The target is an RNA-binding protein from Thermoprotei.

Target sequence: MISLGKNEIRIGKAGLSKEVAEEIKRRLEEEGEVMVRINKNLIALGEDRKEIAKKAAELVSAELVEVRGFTFILRKSKGGEAAH

Starting antibody Fv, numbered sequentially along each chain: VH: EVQLVESGGGVVQPGRSLRLSCAASGFTFSDYDMHWVRQAPGKGLEWVAVIWDDGDMTYYADSVKGRFTISRDNSKSTLYLQMNNLRAEDTAVYYCARDLFDDSDDVIYNTYTFEYWGQGTLVTVSS VL: QSVLTQPPSVSAAPGQKVTISCSGSSSNIGKRSVSWYQQLPGTAPKLLIYDNNKRPSGIPDRFSGSKSGTSATLGITGLQTGDEADYYCGTDESPSLELVFGGGTKLTVL

All structures and binding outcomes below are computed predictions, not experimental measurements.

## Variant 1

Would you expect heavy V107P to help the starting design engage the target?

Result: No, predicted engagement is about the same. In CDR-H3, valine rests against target V20, while proline meets neighboring E19, apparently an even trade along one helix. The starting design remains the running best.

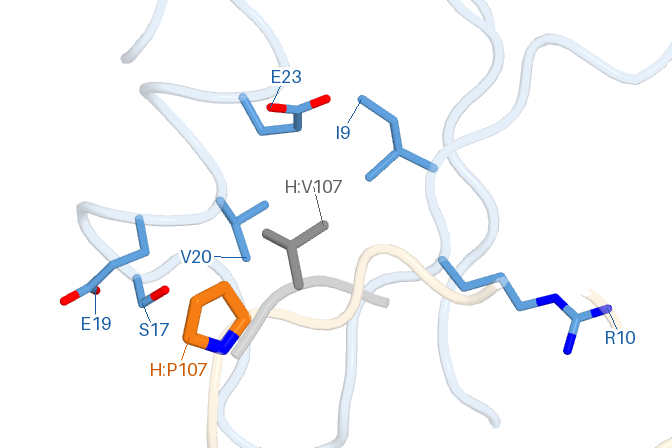
Heavy V107P near target E19 and V20, with the old side chain gray, the new one orange and target residues blue. Only one of the repeated predictions is pictured each time, with dashes for its possible hydrogen bonds; a bond that most other predictions lack is treated as absent in the text.

## Variant 2

What binding outcome is expected for heavy Y59R + heavy Y109F + light S94E?

Result: Binding is likely improved, and this becomes the running best. The pose shifts. Heavy F109 packs against target R10 and hydrogen-bonds with its backbone, whereas tyrosine only grazed the target. Light E94 trades a hydrogen bond to target E31 for a salt bridge with R27, and heavy R59 gives up tyrosine's packing on target G5 and K6. No single change can take the credit.

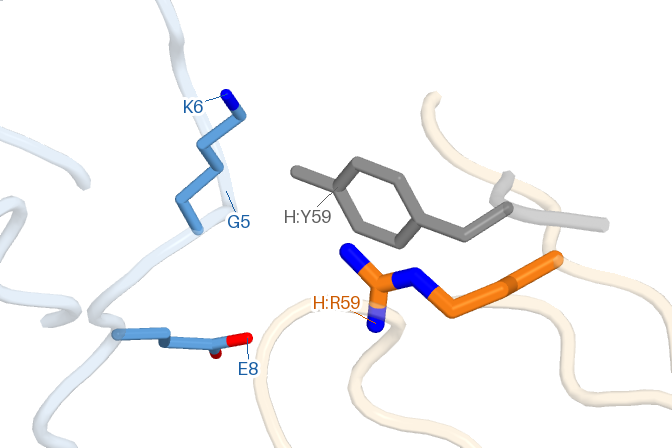
Heavy Y59R beside target G5, K6 and E8.

## Variant 3

Can you tell how predicted binding shifts, if at all, with heavy D53N?

Result: It hardly shifts in the model, so the running best stays. The neutral amide loses CDR-H2 salt bridges to target R37 and K40, and heavy D33 loses its bridge to target R10. The contacts do not explain this tolerance.

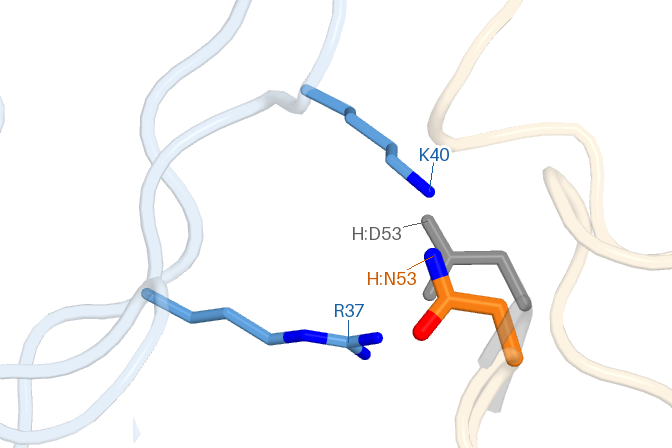
Heavy D53N beside target R37 and K40.

## Variant 4

Would heavy F109E disrupt modelled binding?

Result: Yes, predicted binding is severely disrupted, and the change is dropped. Phenylalanine lies against target R10, whereas the glutamate variant cannot be placed reliably. Although an acid could pair with arginine, this position seems to need the ring's packing.

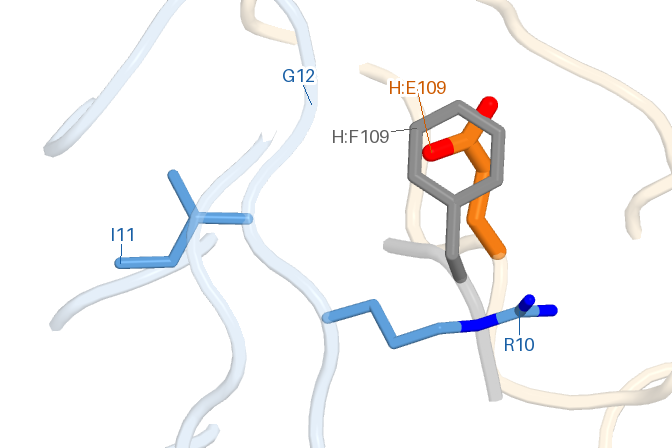
Heavy F109E, laid onto the earlier pose, near target R10, I11 and G12.

## Variant 5

Does heavy V107P leave the predicted affinity of the current running best unchanged?

Result: No, predicted affinity increases, making this the running best. Valine now only brushes target G12, while proline forms a backbone hydrogen bond with it and packs against target E19. Heavy R59 also gains a salt bridge to target E8. Proline restricts the backbone and may stabilize a loop shape suited to the shifted pose, which could explain why it was neutral earlier.

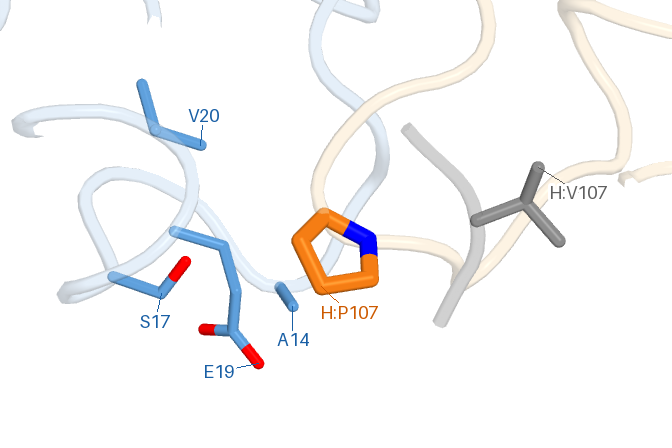
Heavy V107P near target E19 and V20, with the old binder laid onto the new pose.

## Variant 6

Does heavy D102M + heavy S104G + light L97N weaken the modelled interaction?

Result: No, it is predicted to tighten, and all three changes carry forward. Where aspartate made only glancing contact, heavy M102 packs against target K40 and adds a backbone hydrogen bond with N41. Methionine may suit lysine's long hydrocarbon stem, though its contribution is not isolated. Heavy G104 loses a backbone hydrogen bond to target K13, and light N97 keeps packing on target N7 but leaves E8.

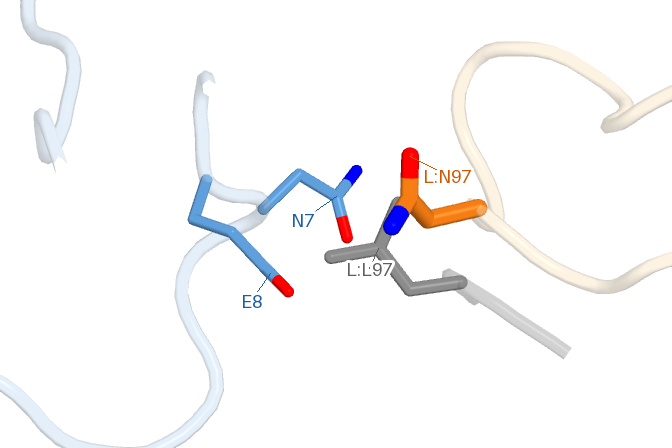
Light L97N beside target N7 and E8.

## Variant 7

Would you expect heavy R59Y to help engagement?

Result: No, predicted engagement seems unaffected, and arginine stays. It hydrogen-bonds to target N7 and pairs with E8, while the restored tyrosine packs against target G5 and bonds to its backbone. These arrangements appear comparably useful.

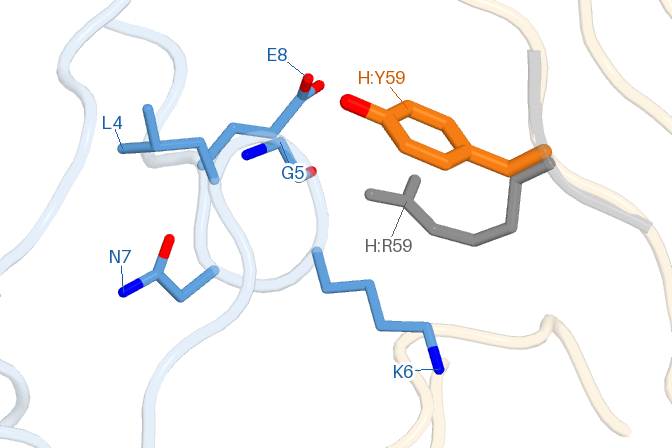
Heavy R59Y near target G5, N7 and E8.

## Variant 8

How should heavy F101P + light E94I + light N97L compare with the running best?

Result: Binding is likely much impaired, so none is kept. Heavy F101 lies against target R10, R37 and N39, but proline makes no lasting contact. Light I94 forfeits glutamate's salt bridge, by now with target R26, while light L97 adds packing on target K6. The pose shifts. Losing the ring is a plausible cause, although the changes are not separated.

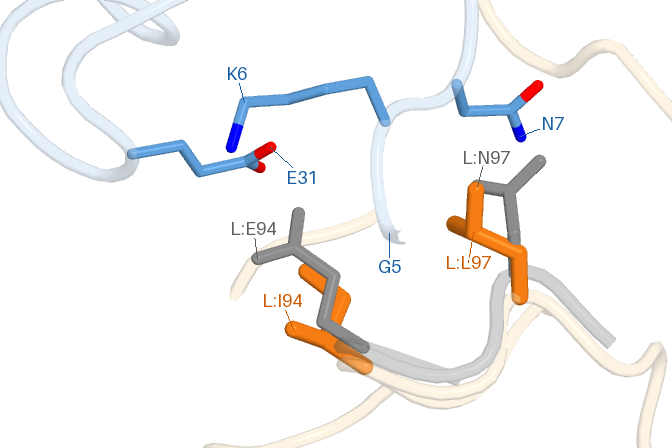
Light E94I + light N97L near target K6, N7 and E31, with the old binder laid onto the new pose.

## Variant 9

How does predicted binding shift, if at all, with heavy D53E + heavy Y112H + light S96V?

Result: It shifts downward in the model, and the running best stands. Heavy E53 retains the salt bridges to target R37 and K40, heavy H112 still packs against target R10, and light V96 loses only a faint contact with target N7. These similar contacts leave the decline unexplained.

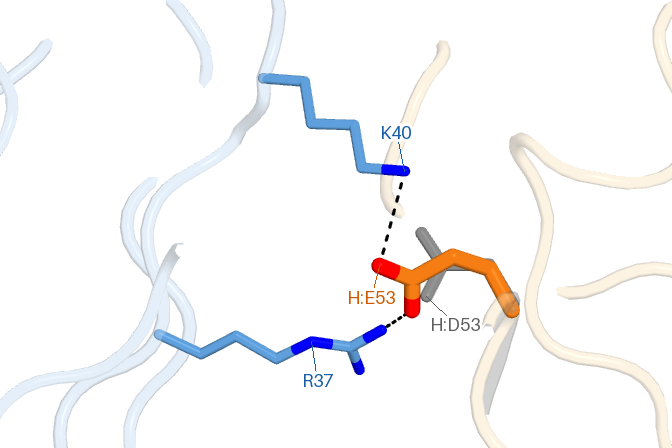
Heavy D53E beside target R37 and K40.

## Variant 10

Would heavy D33T + heavy Y112L + light N97D disrupt modelled binding?

Result: Yes, predicted binding falls sharply, and the set is discarded. Heavy T33 loses the CDR-H1 salt bridges to target R10 and R37, and heavy L112 loses tyrosine's packing on target R10. The pose moves. Light D97 gains a bridge to target K6, apparently too little to offset the losses around the arginines.

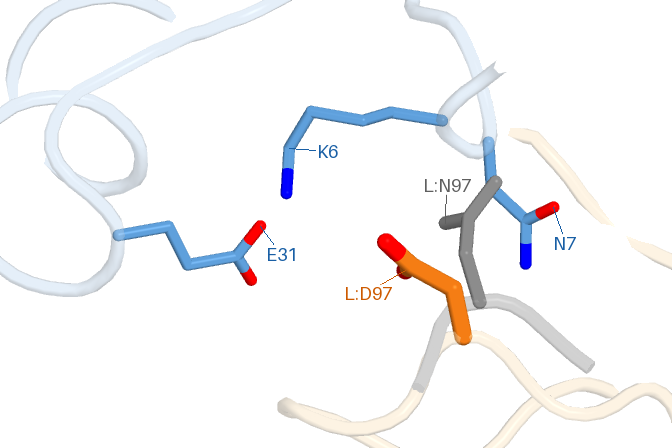
Light N97D near target K6, N7 and E31, with the old binder laid onto the new pose.

## Variant 11

Does heavy F101S leave predicted affinity intact?

Result: No, predicted affinity drops steeply, so phenylalanine stays. Small, polar serine loses the ring's contacts with target R10, R37 and N39, and adjacent heavy M102 lets go of target K40 and N41. The ring probably both grips the target and positions its neighbor.

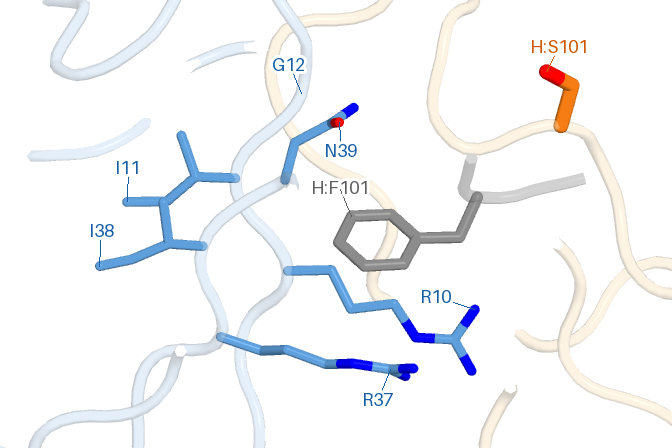
Heavy F101S near target R10, R37 and N39.

## Variant 12

Does heavy F101L weaken the modelled interaction?

Result: Yes, it is predicted to weaken greatly, and the change is not kept. Like serine, leucine finds no stable contact, and heavy M102 again releases target K40 and N41. Hydrophobicity alone seems insufficient: a flat aromatic face may fit the target's arginines better than a branched chain.

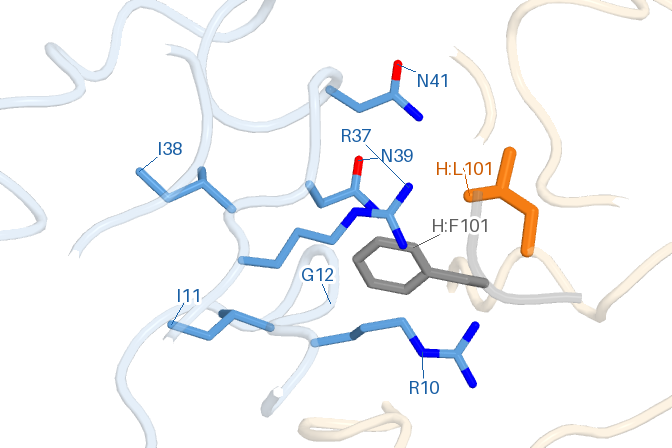
Heavy F101L near target R10, R37, N39 and N41.

## Variant 13

Would you expect heavy D106Y + heavy F109W + light K31E to help engagement?

Result: No, it is expected to hinder engagement severely, leaving the running best in place. Heavy position 106 stays marginal. Heavy W109 keeps its hold on target R10 but loses packing on G12, perhaps because of its bulk. Light E31 swaps a salt bridge with target E30 for one with R26. These modest differences do not fully explain so large a decline.

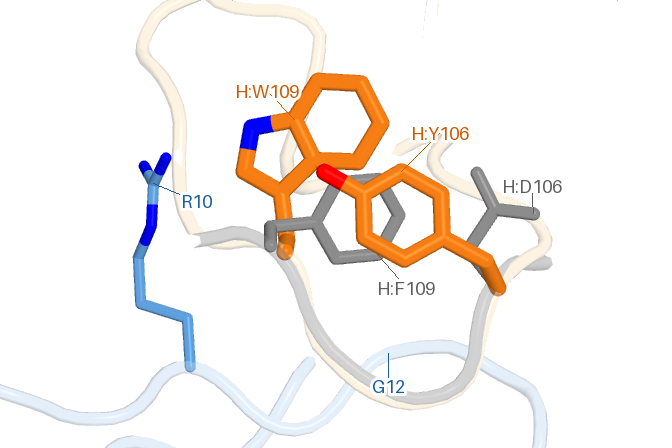
Heavy F109W + heavy D106Y near target R10 and G12.

## Variant 14

What outcome is expected for heavy D99I relative to the running best?

Result: Binding is likely far weaker, so aspartate stays. Isoleucine cannot form its salt bridge to target R10. Heavy F101 also loses its packing on target R10 and R37 and its hydrogen bond with N39, suggesting that the charge pair organizes the surrounding interface.

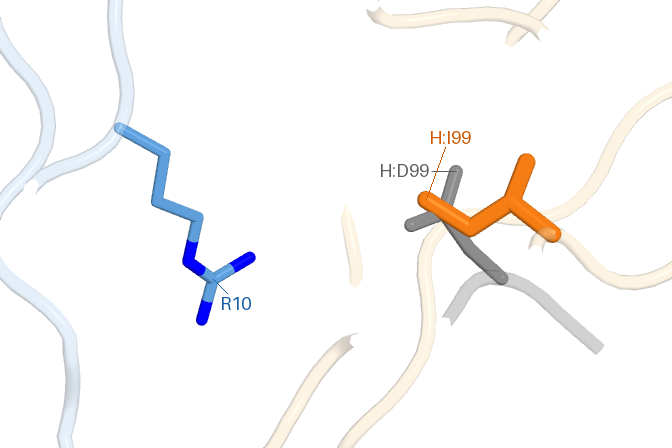
Heavy D99I beside target R10.

## Variant 15

Which way, if any, does predicted binding shift with heavy R59K + heavy D99N + heavy F109Y?

Result: It shifts far downward in the model, and nothing carries forward. Heavy K59 preserves the bonds to target N7 and E8, and heavy Y109 keeps most contacts with target R10 and G12. Heavy N99, however, loses the salt bridge to target R10, and heavy F101 loosens as in variant 14. That parallel points to the missing charge.

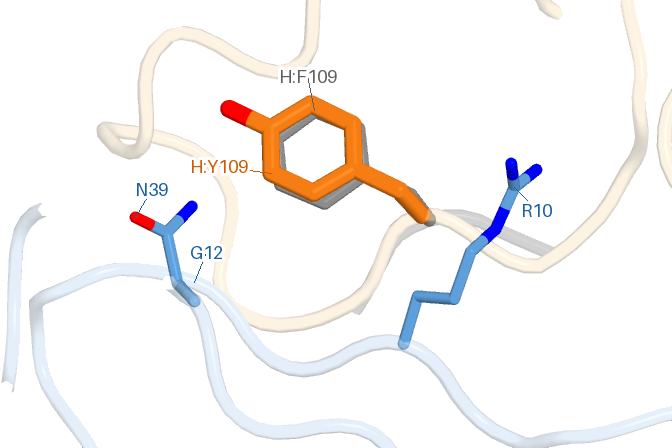
Heavy F109Y near target R10, G12 and N39.

## Variant 16

Would heavy W52Q + heavy D56T + heavy D99N disrupt modelled binding?

Result: Yes, a large loss is predicted, and the running best is retained. Heavy W52 spans target E8, M35, R37 and T71 on the strands, whereas glutamine reaches only R37. Heavy N99 again loses the bridge to target R10, and the pose shifts. Either loss could outweigh heavy T56's new packing against target R68.

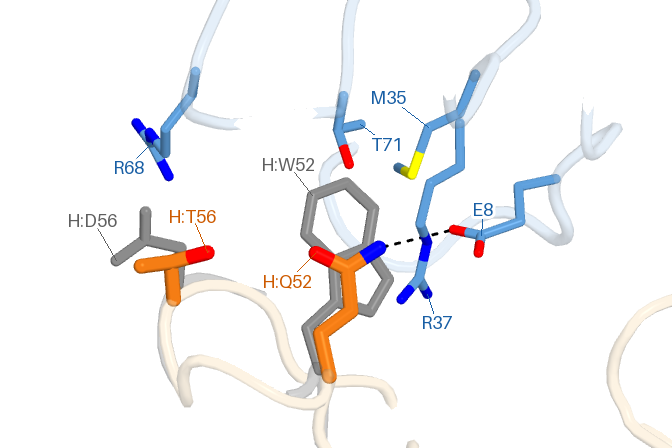
Heavy W52Q + heavy D56T near target E8, M35, R37, R68 and T71, with the old binder laid onto the new pose.

## What the predictions favor

Variant 6 is the overall best, predicted to bind far better than the start, with moderate confidence in its interface. It carries heavy Y59R + D102M + S104G + V107P + Y109F and light S94E + L97N.

Final sequence: VH: EVQLVESGGGVVQPGRSLRLSCAASGFTFSDYDMHWVRQAPGKGLEWVAVIWDDGDMTRYADSVKGRFTISRDNSKSTLYLQMNNLRAEDTAVYYCARDLFMDGDDPIFNTYTFEYWGQGTLVTVSS VL: QSVLTQPPSVSAAPGQKVTISCSGSSSNIGKRSVSWYQQLPGTAPKLLIYDNNKRPSGIPDRFSGSKSGTSATLGITGLQTGDEADYYCGTDEEPSNELVFGGGTKLTVL

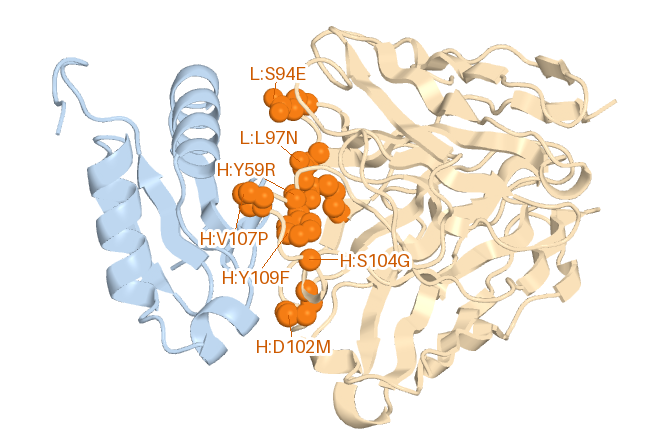
The final complex, with the target pale blue, the binder pale orange and side chains that differ from the start as orange spheres.

The predictions favor surrounding target R10 and R37 with acids and aromatic rings. Single changes give the clearest support to aspartate at heavy 99, phenylalanine at heavy 101 and 109, and, in the shifted pose, proline at heavy 107. Heavy D33, W52, M102 and Y112 also appear useful, but are tested only in combinations. Heavy 59 accepts arginine or tyrosine, and heavy 53 tolerates asparagine in an earlier design.

The predictions argue against neutralizing heavy D99, replacing the ring of heavy F101 even with leucine, or putting glutamate at heavy 109 just because a target arginine is nearby.